The target is a rubrerythrin subfamily protein from Prevotellaceae.

Target sequence: MEKKLYGLTKGTELEKMITAAANAEANGTKQYYALARMAREQQLPEEVSNTLEQMADQESNHAGFYAMLNGTYPEDIYGIMEKAAKGEYAAEKVLAPLAEALRALGSEEGAKQVEEFIRQEIHHGELLEQLIKKYRK

Starting minibinder: GLRELLERYLADPDSEETADAIAEYMENSGSPAESFFAGILKVLMKHGTKAHVYRHLRDLYDMVVNGDMEGLELFFSGR

Structure prediction before any mutation:
């Protein structure tokens, strides 16, 4: 039977290399999503932004794989999700001031985008709690 | 500390010196949440109105008194 993937590289000669790969992929995710938004604002062809978003999706998946290989997160997934849900529910108190600051800088569009993120983060917290309630023993 | 500075500001909301001191305190605290709120405060002081600064700092004071700041750090923990 093949070895499981979780933690396979942790404690090996590969550990530092896999950490660097995960971080590089996470940075690439951020970069390509930002470039896609910039491309839309510059009114470049939609294929440019769509391609960059597809690349960012793939790099985010790559980052998760490397983090799993290195055992970066504990195997108690429901414990991590419980902590994550608390952070998700904090989103309004953290981000509403950011939306106000963006309005003060003159960007209603930016403020509305952050307000949409607040709703998404709260919904993420609800989804996490629902999964915990449904499946955690 | 931060609570005392916020109380001083709320007692004298025209004090730009007190608002500046709050921003510096939070920026130097080592807390990601406090650093974030310091940046917001600096933007509102430069580009917003005095009313926006007052509301921001009143809301921040309420979070400090209620013990909410520790919970807010989870937002910044790489979650």
């Amino acid at each position: 039977m093949e070895k499981k993937l979780y933690g396979l590289t942790k404690g090996t000669e590969l550990e530092k290399m896999i950490t660097a790969a995960a971080n590089a992929e996470a940075n690439g995710t951020k970069q390509y999503y930002a470039l896609a938004r910039m491309a839309r604002e510059q009114q470049l062809p939609e294929e440019v932004s769509n391609t960059l978003e597809q690349m960012a999706d793939q790099e985010s998946n790559h980052a998760g794989f490397y983090a799993m290989l290195n055992g970066t997160y504990p195997e108690d997934i429901y414990g991590i999700m419980e902590k994550a849900a608390k952070g998700e529910y904090a989103a309004e108190k953290v981000l509403a001031p950011l939306a106000e600051a963006l309005r003060a800088l003159g960007s209603e569009e930016g403020a509305k985008q952050v307000e949409e993120f607040i709703r998404q983060e709260i919904h993420h917290g609800e989804l996490l709690e629902q999964l915990i309630k449904k499946y955690r023993k | 500390g931060l609570r005392e500075l916020l109380e001083r500001y709320l007692a004298d909301p025209d004090s730009e010196e007190t608002a500046d001191a709050i921003a510096e305190y939070m920026e130097n605290s080592g807390s990601p949440a406090e650093s974030f709120f310091a940046g917001i405060l600096k933007v509102l002081m430069k580009h917003g109105t005095k009313a926006h600064v007052y509301r921001h700092l009143r809301d921040l004071y309420d979070m400090v008194v209620n013990g909410d700041m520790e919970g807010l750090e989870l937002f910044f923990s790489g979650r």

Nothing here is measured in a lab: both the structures and the effect of each change are computed predictions.

With F36→L and F37→Y in place in the binder's helix 3, predicted binding falls. The original rings both rest on target V94, and F36 also reaches target L98. The mutant cannot be placed reliably, so poorer hydrophobic packing is only a plausible cause. The starting design remains the running best.

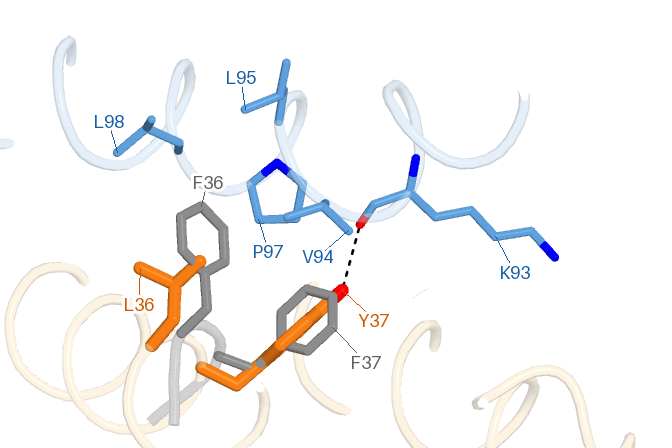
F36→L and F37→Y beside target K93, V94, L95, P97 and L98, with old side chains gray, new ones orange and target residues blue. In every panel, a dashed line is a polar contact in that particular model; the discussion ignores those that don't recur across predictions.

Introducing I40→R in helix 3 and F76→L in helix 5 sharply lowers predicted affinity, and both are dropped. Binder I40 lies against target P97, L98 and A101, and binder F76 against target V94. The new contacts are uncertain, but arginine would bring a charge to a nonpolar patch.

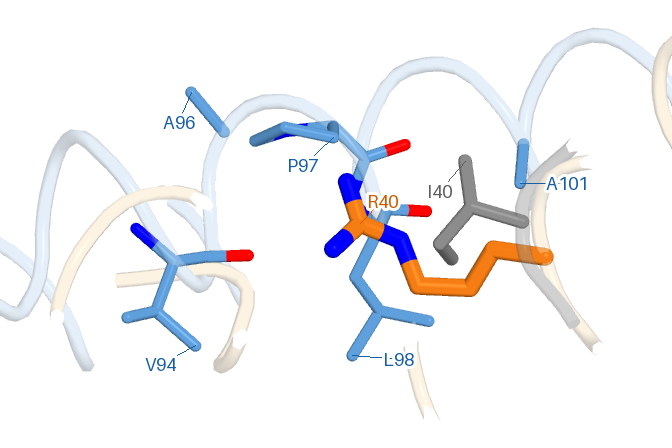
I40→R, overlaid on the earlier pose, near target P97, L98 and A101.

On this prediction, G48→I in a loop and F75→R in helix 5 would make binding much weaker. Binder G48 only grazes target A104, whereas binder F75 covers target A91, V94 and L95. No dependable pose emerges, though replacing that ring with a charge seems the likelier cost. Neither substitution is kept.

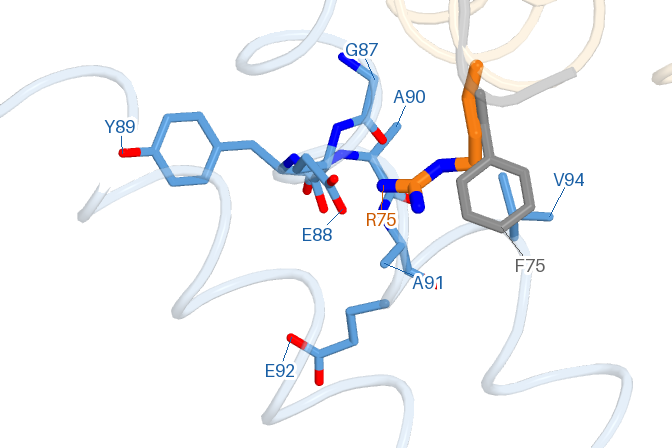
F75→R, overlaid on the earlier pose, near target G87, A90, A91 and V94.

Following H52→I in helix 4 and L72→V in helix 5, modelled binding is enhanced. Isoleucine meets target E100, where histidine has no lasting contact, and valine keeps target V94 while letting go of A90 and K93. Elsewhere, binder L44 and D68 gain packing against target E100 and K93 respectively, and binder I40 loses target A101. The helices may be settling into a better fit. This mutant becomes the running best.

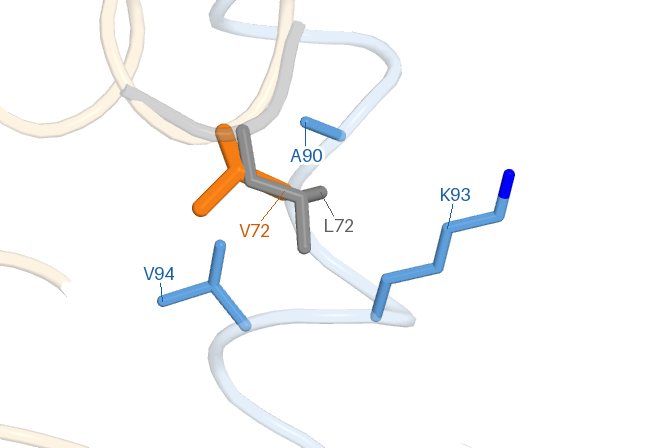
L72→V beside target A90, K93 and V94.

As long as F36→Y in helix 3 and D68→E in helix 5 are included, the binder is expected to outbind the running best. Tyrosine gives up target L98 but stays on V94 and forms a hydrogen bond to its backbone. Glutamate preserves the packing and salt bridge with target K93, while binder F37 slips off target V94. The new hydrogen bond may explain the gain, though it is not tested alone. Both substitutions carry forward.

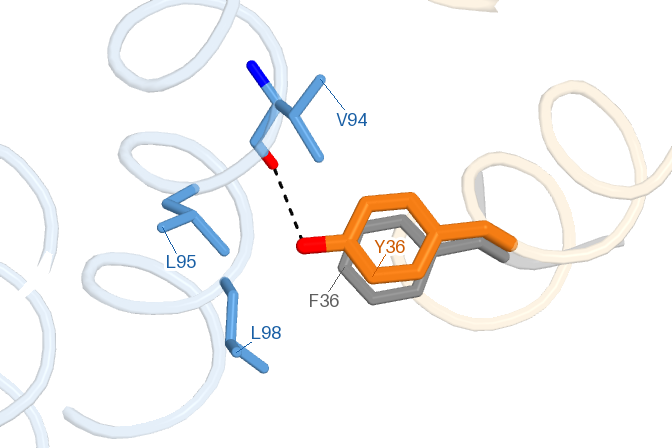
F36→Y beside target V94, L95 and L98.

With S15→D in a loop and R58→E in helix 4, computed binding stays about level. Neither position holds a contact with the target before or after, which may be why the added negative charge matters little. The running best is unchanged.

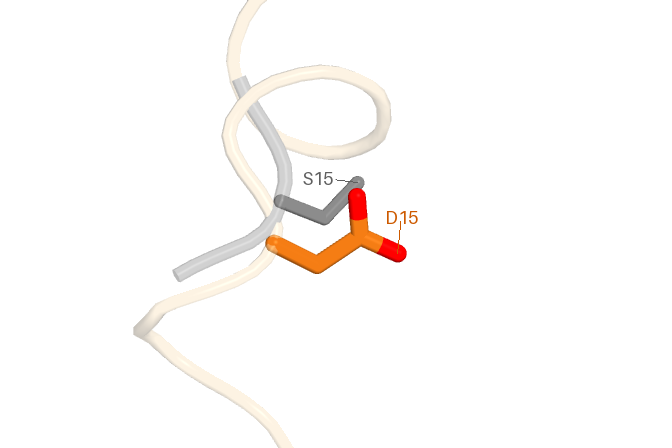
S15→D, with no target residue close enough to draw.

Introducing E34→Y, H56→F and G71→A, in helices 3, 4 and 5 respectively, raises the binder's predicted affinity. Position 34 stays clear of the target, position 56 stays on target P97, and position 71 still just brushes target K86, G87 and A90. Binder F37 regains target V94. Phenylalanine may suit the nonpolar proline ring, and alanine may steady its helix, but the contacts single out no cause. All three join the running best.

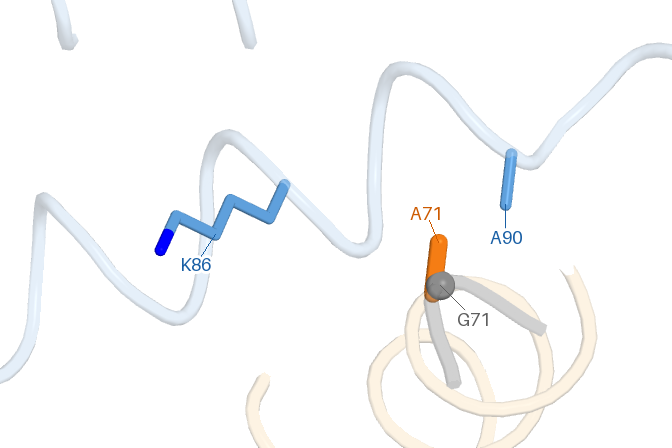
G71→A beside target K86 and A90.

On this prediction, H47→I in helix 3 with L74→K and F76→I in helix 5 would make binding far weaker. The isoleucines keep the old target partners, A104 and L105 for position 47 and V94 for position 76. Lysine loses leucine's contact with target K86, perhaps because like charges repel. Binder F37, V43 and L44 also lose target V94, A101 and E100 respectively, suggesting a wider loosening. The mutant is discarded.

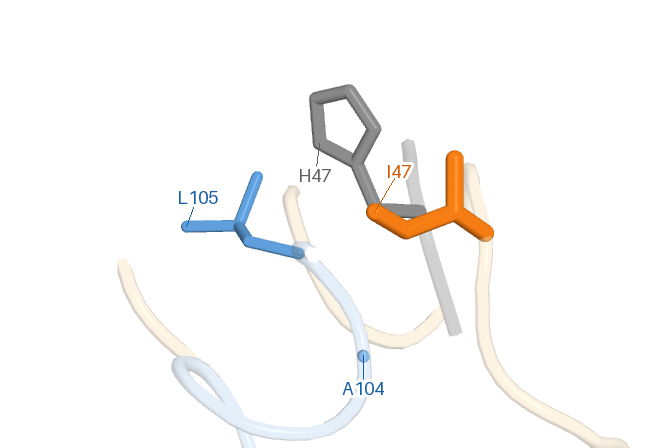
H47→I beside target A104 and L105.

Following H47→Y and F75→M, predicted binding is reduced, so neither is retained. Tyrosine still lies on target A104 and L105. Methionine keeps target G87, A91 and V94 but trades L95 for A90, and binder L74 comes away from target K86. A flexible chain may fill this hydrophobic site less well than a ring.

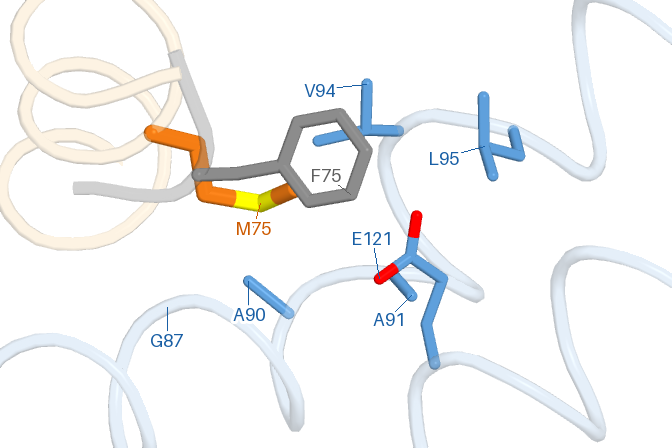
F75→M among target G87, A90, A91, V94 and L95.

As long as it carries V43→E in helix 3 and G48→R in the following loop, the binder is predicted to underperform the running best. Valine touches target A101 and L105, while glutamate holds only L105, and its charge probably suits that nonpolar surface poorly. Arginine finds no stable partner. Although binder H47 gains a hydrogen bond to the backbone of target A104, the pair is set aside.

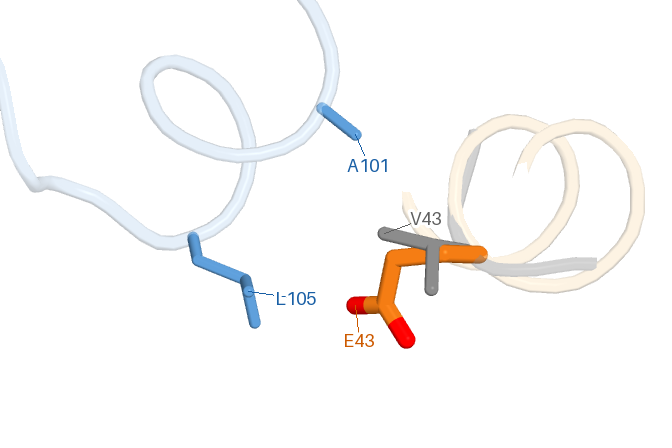
V43→E beside target A101 and L105.

With I52→V in helix 4 and G78→I in the terminal loop, modelled binding holds roughly steady. Valine loses what is by now only a faint touch on target E100, and the new isoleucine reaches target K83 and A84. These peripheral changes may be minor or may cancel. Neither is adopted.

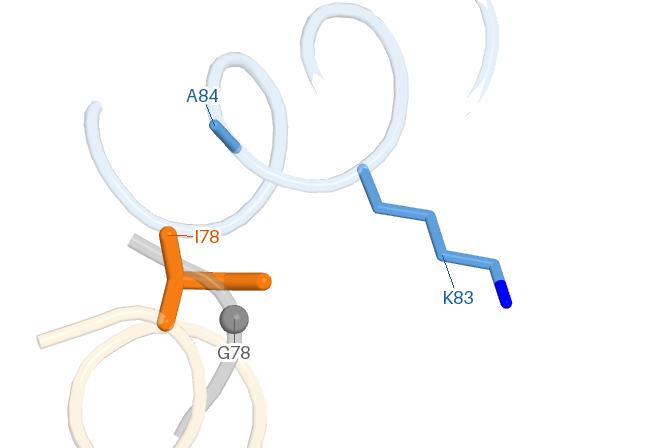
G78→I beside target K83 and A84.

Introducing R55→Y in helix 4 with L74→M and F75→M in helix 5 lowers computed affinity. Position 55 loses a glancing contact with target E100, position 74 leaves target K86, and position 75 gives up target G87 and L95 while adding A90. Binder L44 and E68 lose their packing on target E100 and K93, and binder R79 its salt bridge to target E88. Both mutants with methionine at 75 miss target L95, which hints that the ring's reach matters. The running best stands.

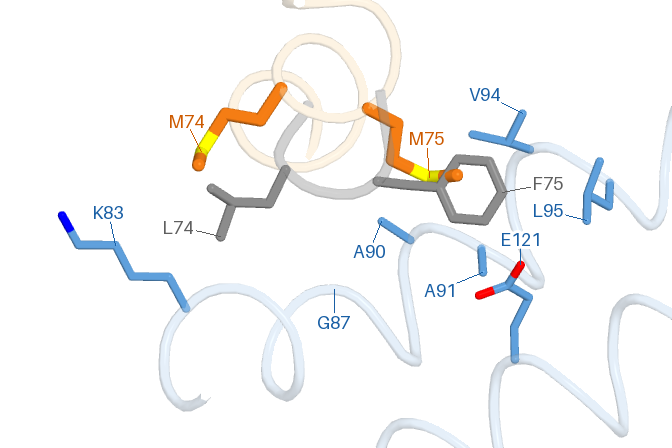
L74→M and F75→M near target K83, G87, A90, A91, V94 and L95.

On this prediction, P32→R in helix 3 and I52→Q in helix 4 would leave binding much the same. Position 32 engages the target in neither form. Glutamine turns a marginal contact with target E100 into a hydrogen bond, but binder L44 stops touching that residue, possibly an even exchange. The substitutions are not carried forward.

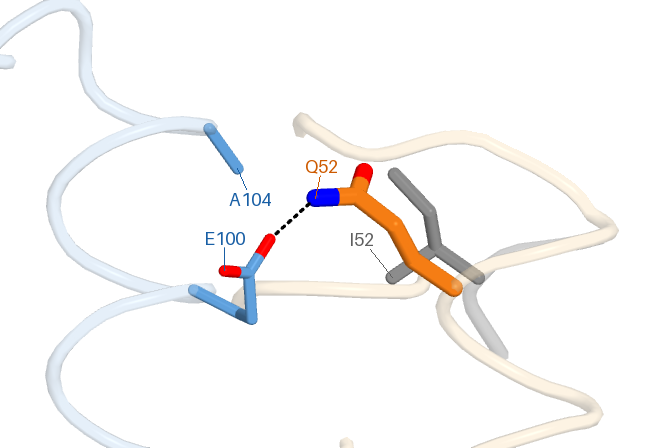
I52→Q beside target E100 and A104.

Following I40→Y and V72→E, predicted binding is greatly reduced, and both are rejected. In the running best, binder I40 sits on target P97, L98 and A101, and binder V72 on target V94. The mutant's placement is too uncertain to read. Tyrosine may be too bulky for the first site, and glutamate would bring a charge to the second.

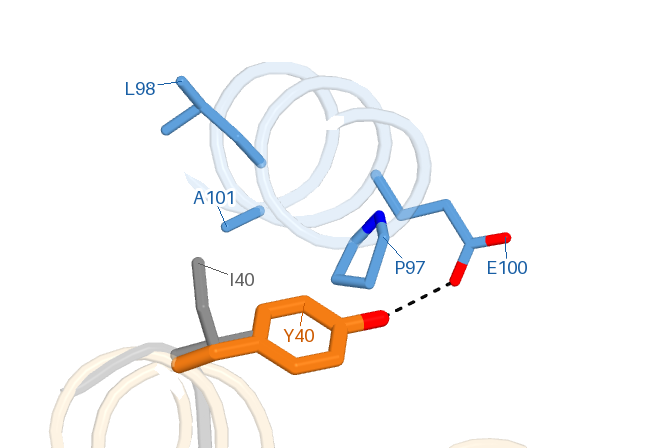
I40→Y near target P97, L98, E100 and A101.

As long as F37→Y and F76→Y are present, the binder is expected to bind less well than the running best. Binder Y37 swaps packing on target V94 for a hydrogen bond to the backbone of K93, while binder Y76 stays on target V94. Binder E68 also loses its packing against target K93. The new bond may not repay the cost of drawing hydroxyl groups out of water. Both phenylalanines stay.

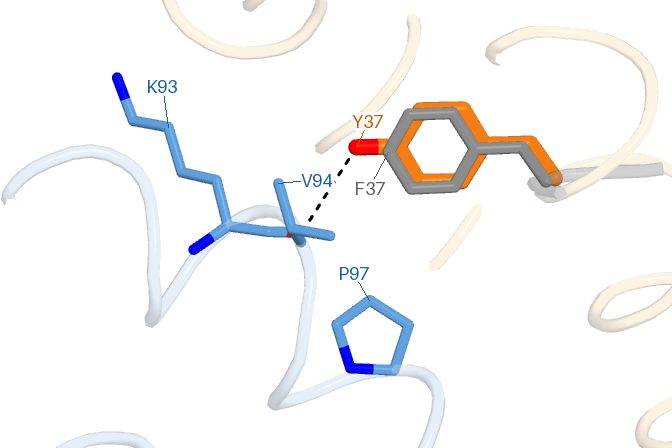
F37→Y beside target K93, V94 and P97.

With Y36→F and H47→M in place in helix 3, predicted binding falls. Phenylalanine recovers target L98 but cannot hydrogen-bond to the backbone of V94, and methionine keeps target A104 but loses L105. This fits a useful role for the hydroxyl at position 36, though either substitution could be responsible. Neither is kept.

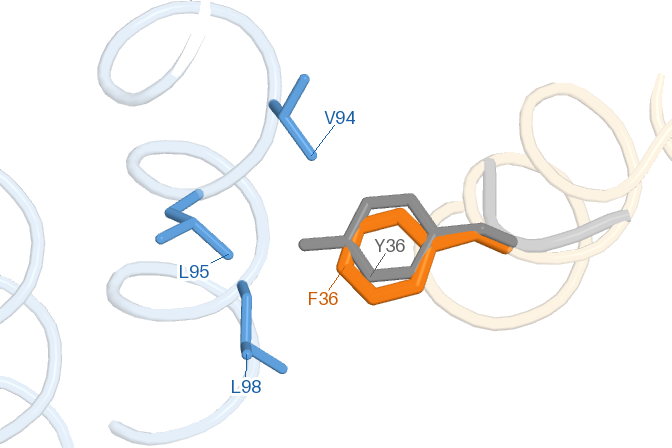
Y36→F beside target V94, L95 and L98.

Introducing I40→L, H47→N and L74→N lowers the binder's modelled affinity. Position 40 loses target A101, position 47 loses target L105, and position 74 leaves target K86 and merely skims K83. Binder F37 and F75 also part from target V94 and G87 respectively. Leucine's different branching and the short, polar asparagines probably thin the packing, and the mutant is dropped.

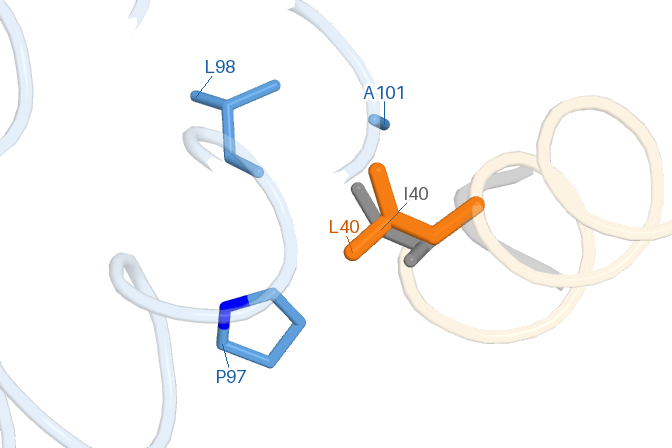
I40→L beside target P97, L98 and A101.

On this prediction, L44→K in helix 3 with R55→H and F56→Y in helix 4 would make binding much weaker. Lysine replaces leucine's packing on target E100 and A101 with a contact to P97 and a salt bridge to E100. Histidine loses arginine's light touch on target E100, tyrosine stays on target P97, and binder F37 loses target V94. The salt bridge may be a poor substitute for nonpolar packing, but the three effects cannot be separated. None is adopted.

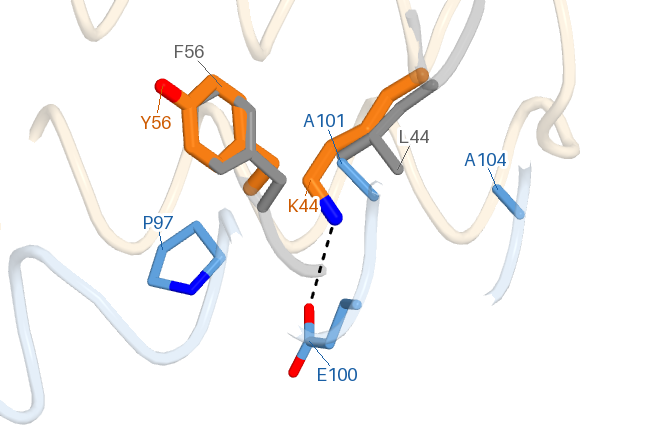
L44→K and F56→Y near target P97, E100, A101 and A104.

The best design overall carries E34→Y, F36→Y, H52→I, H56→F, D68→E, G71→A and L72→V. It is predicted to bind far better than the starting design, and its interface is modelled with confidence.

Final sequence: GLRELLERYLADPDSEETADAIAEYMENSGSPAYSYFAGILKVLMKHGTKAIVYRFLRDLYDMVVNGEMEAVELFFSGR

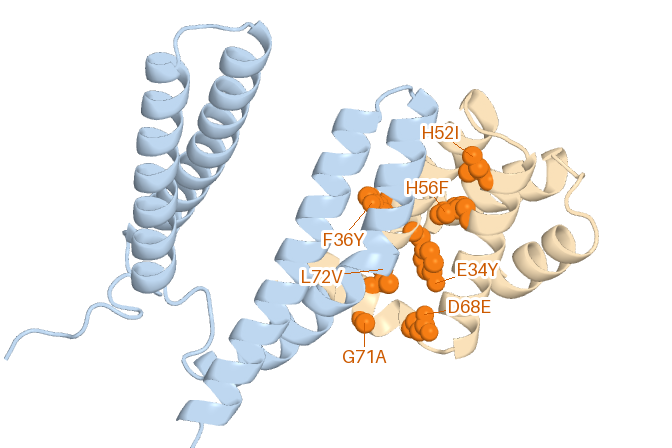
The whole final complex, with the target pale blue, the binder pale orange and side chains that differ from the start as orange spheres.

The predictions favor a binder that covers the target's helical surface around V94, P97, L98 and A101 with closely fitting nonpolar side chains. Since every mutant combines substitutions, the preference at each position is an inference. Around target V94, the favored binder residues are phenylalanines at 37, 75 and 76, a compact valine at 72, and a tyrosine at 36 that can bond to the target backbone. Along target P97 to L105, they are isoleucine at 40, valine at 43, leucine at 44, histidine at 47 and phenylalanine at 56. Binder M63 and L74 lie against target K93 and K86, while charge has a place where binder E68 pairs with target K93 and binder R79 with target E88 and E121.

The predictions disfavor mutants that put charge at binder positions 40, 43, 44, 72, 74 or 75, reshape I40, replace H47, remove the rings at 75 or 76, or add a hydroxyl at 37. They appear more tolerant at 15, 32, 52, 58 and 78. A new hydrogen bond or salt bridge does not by itself signal better predicted binding, so the hydrophobic packing is the first thing to preserve.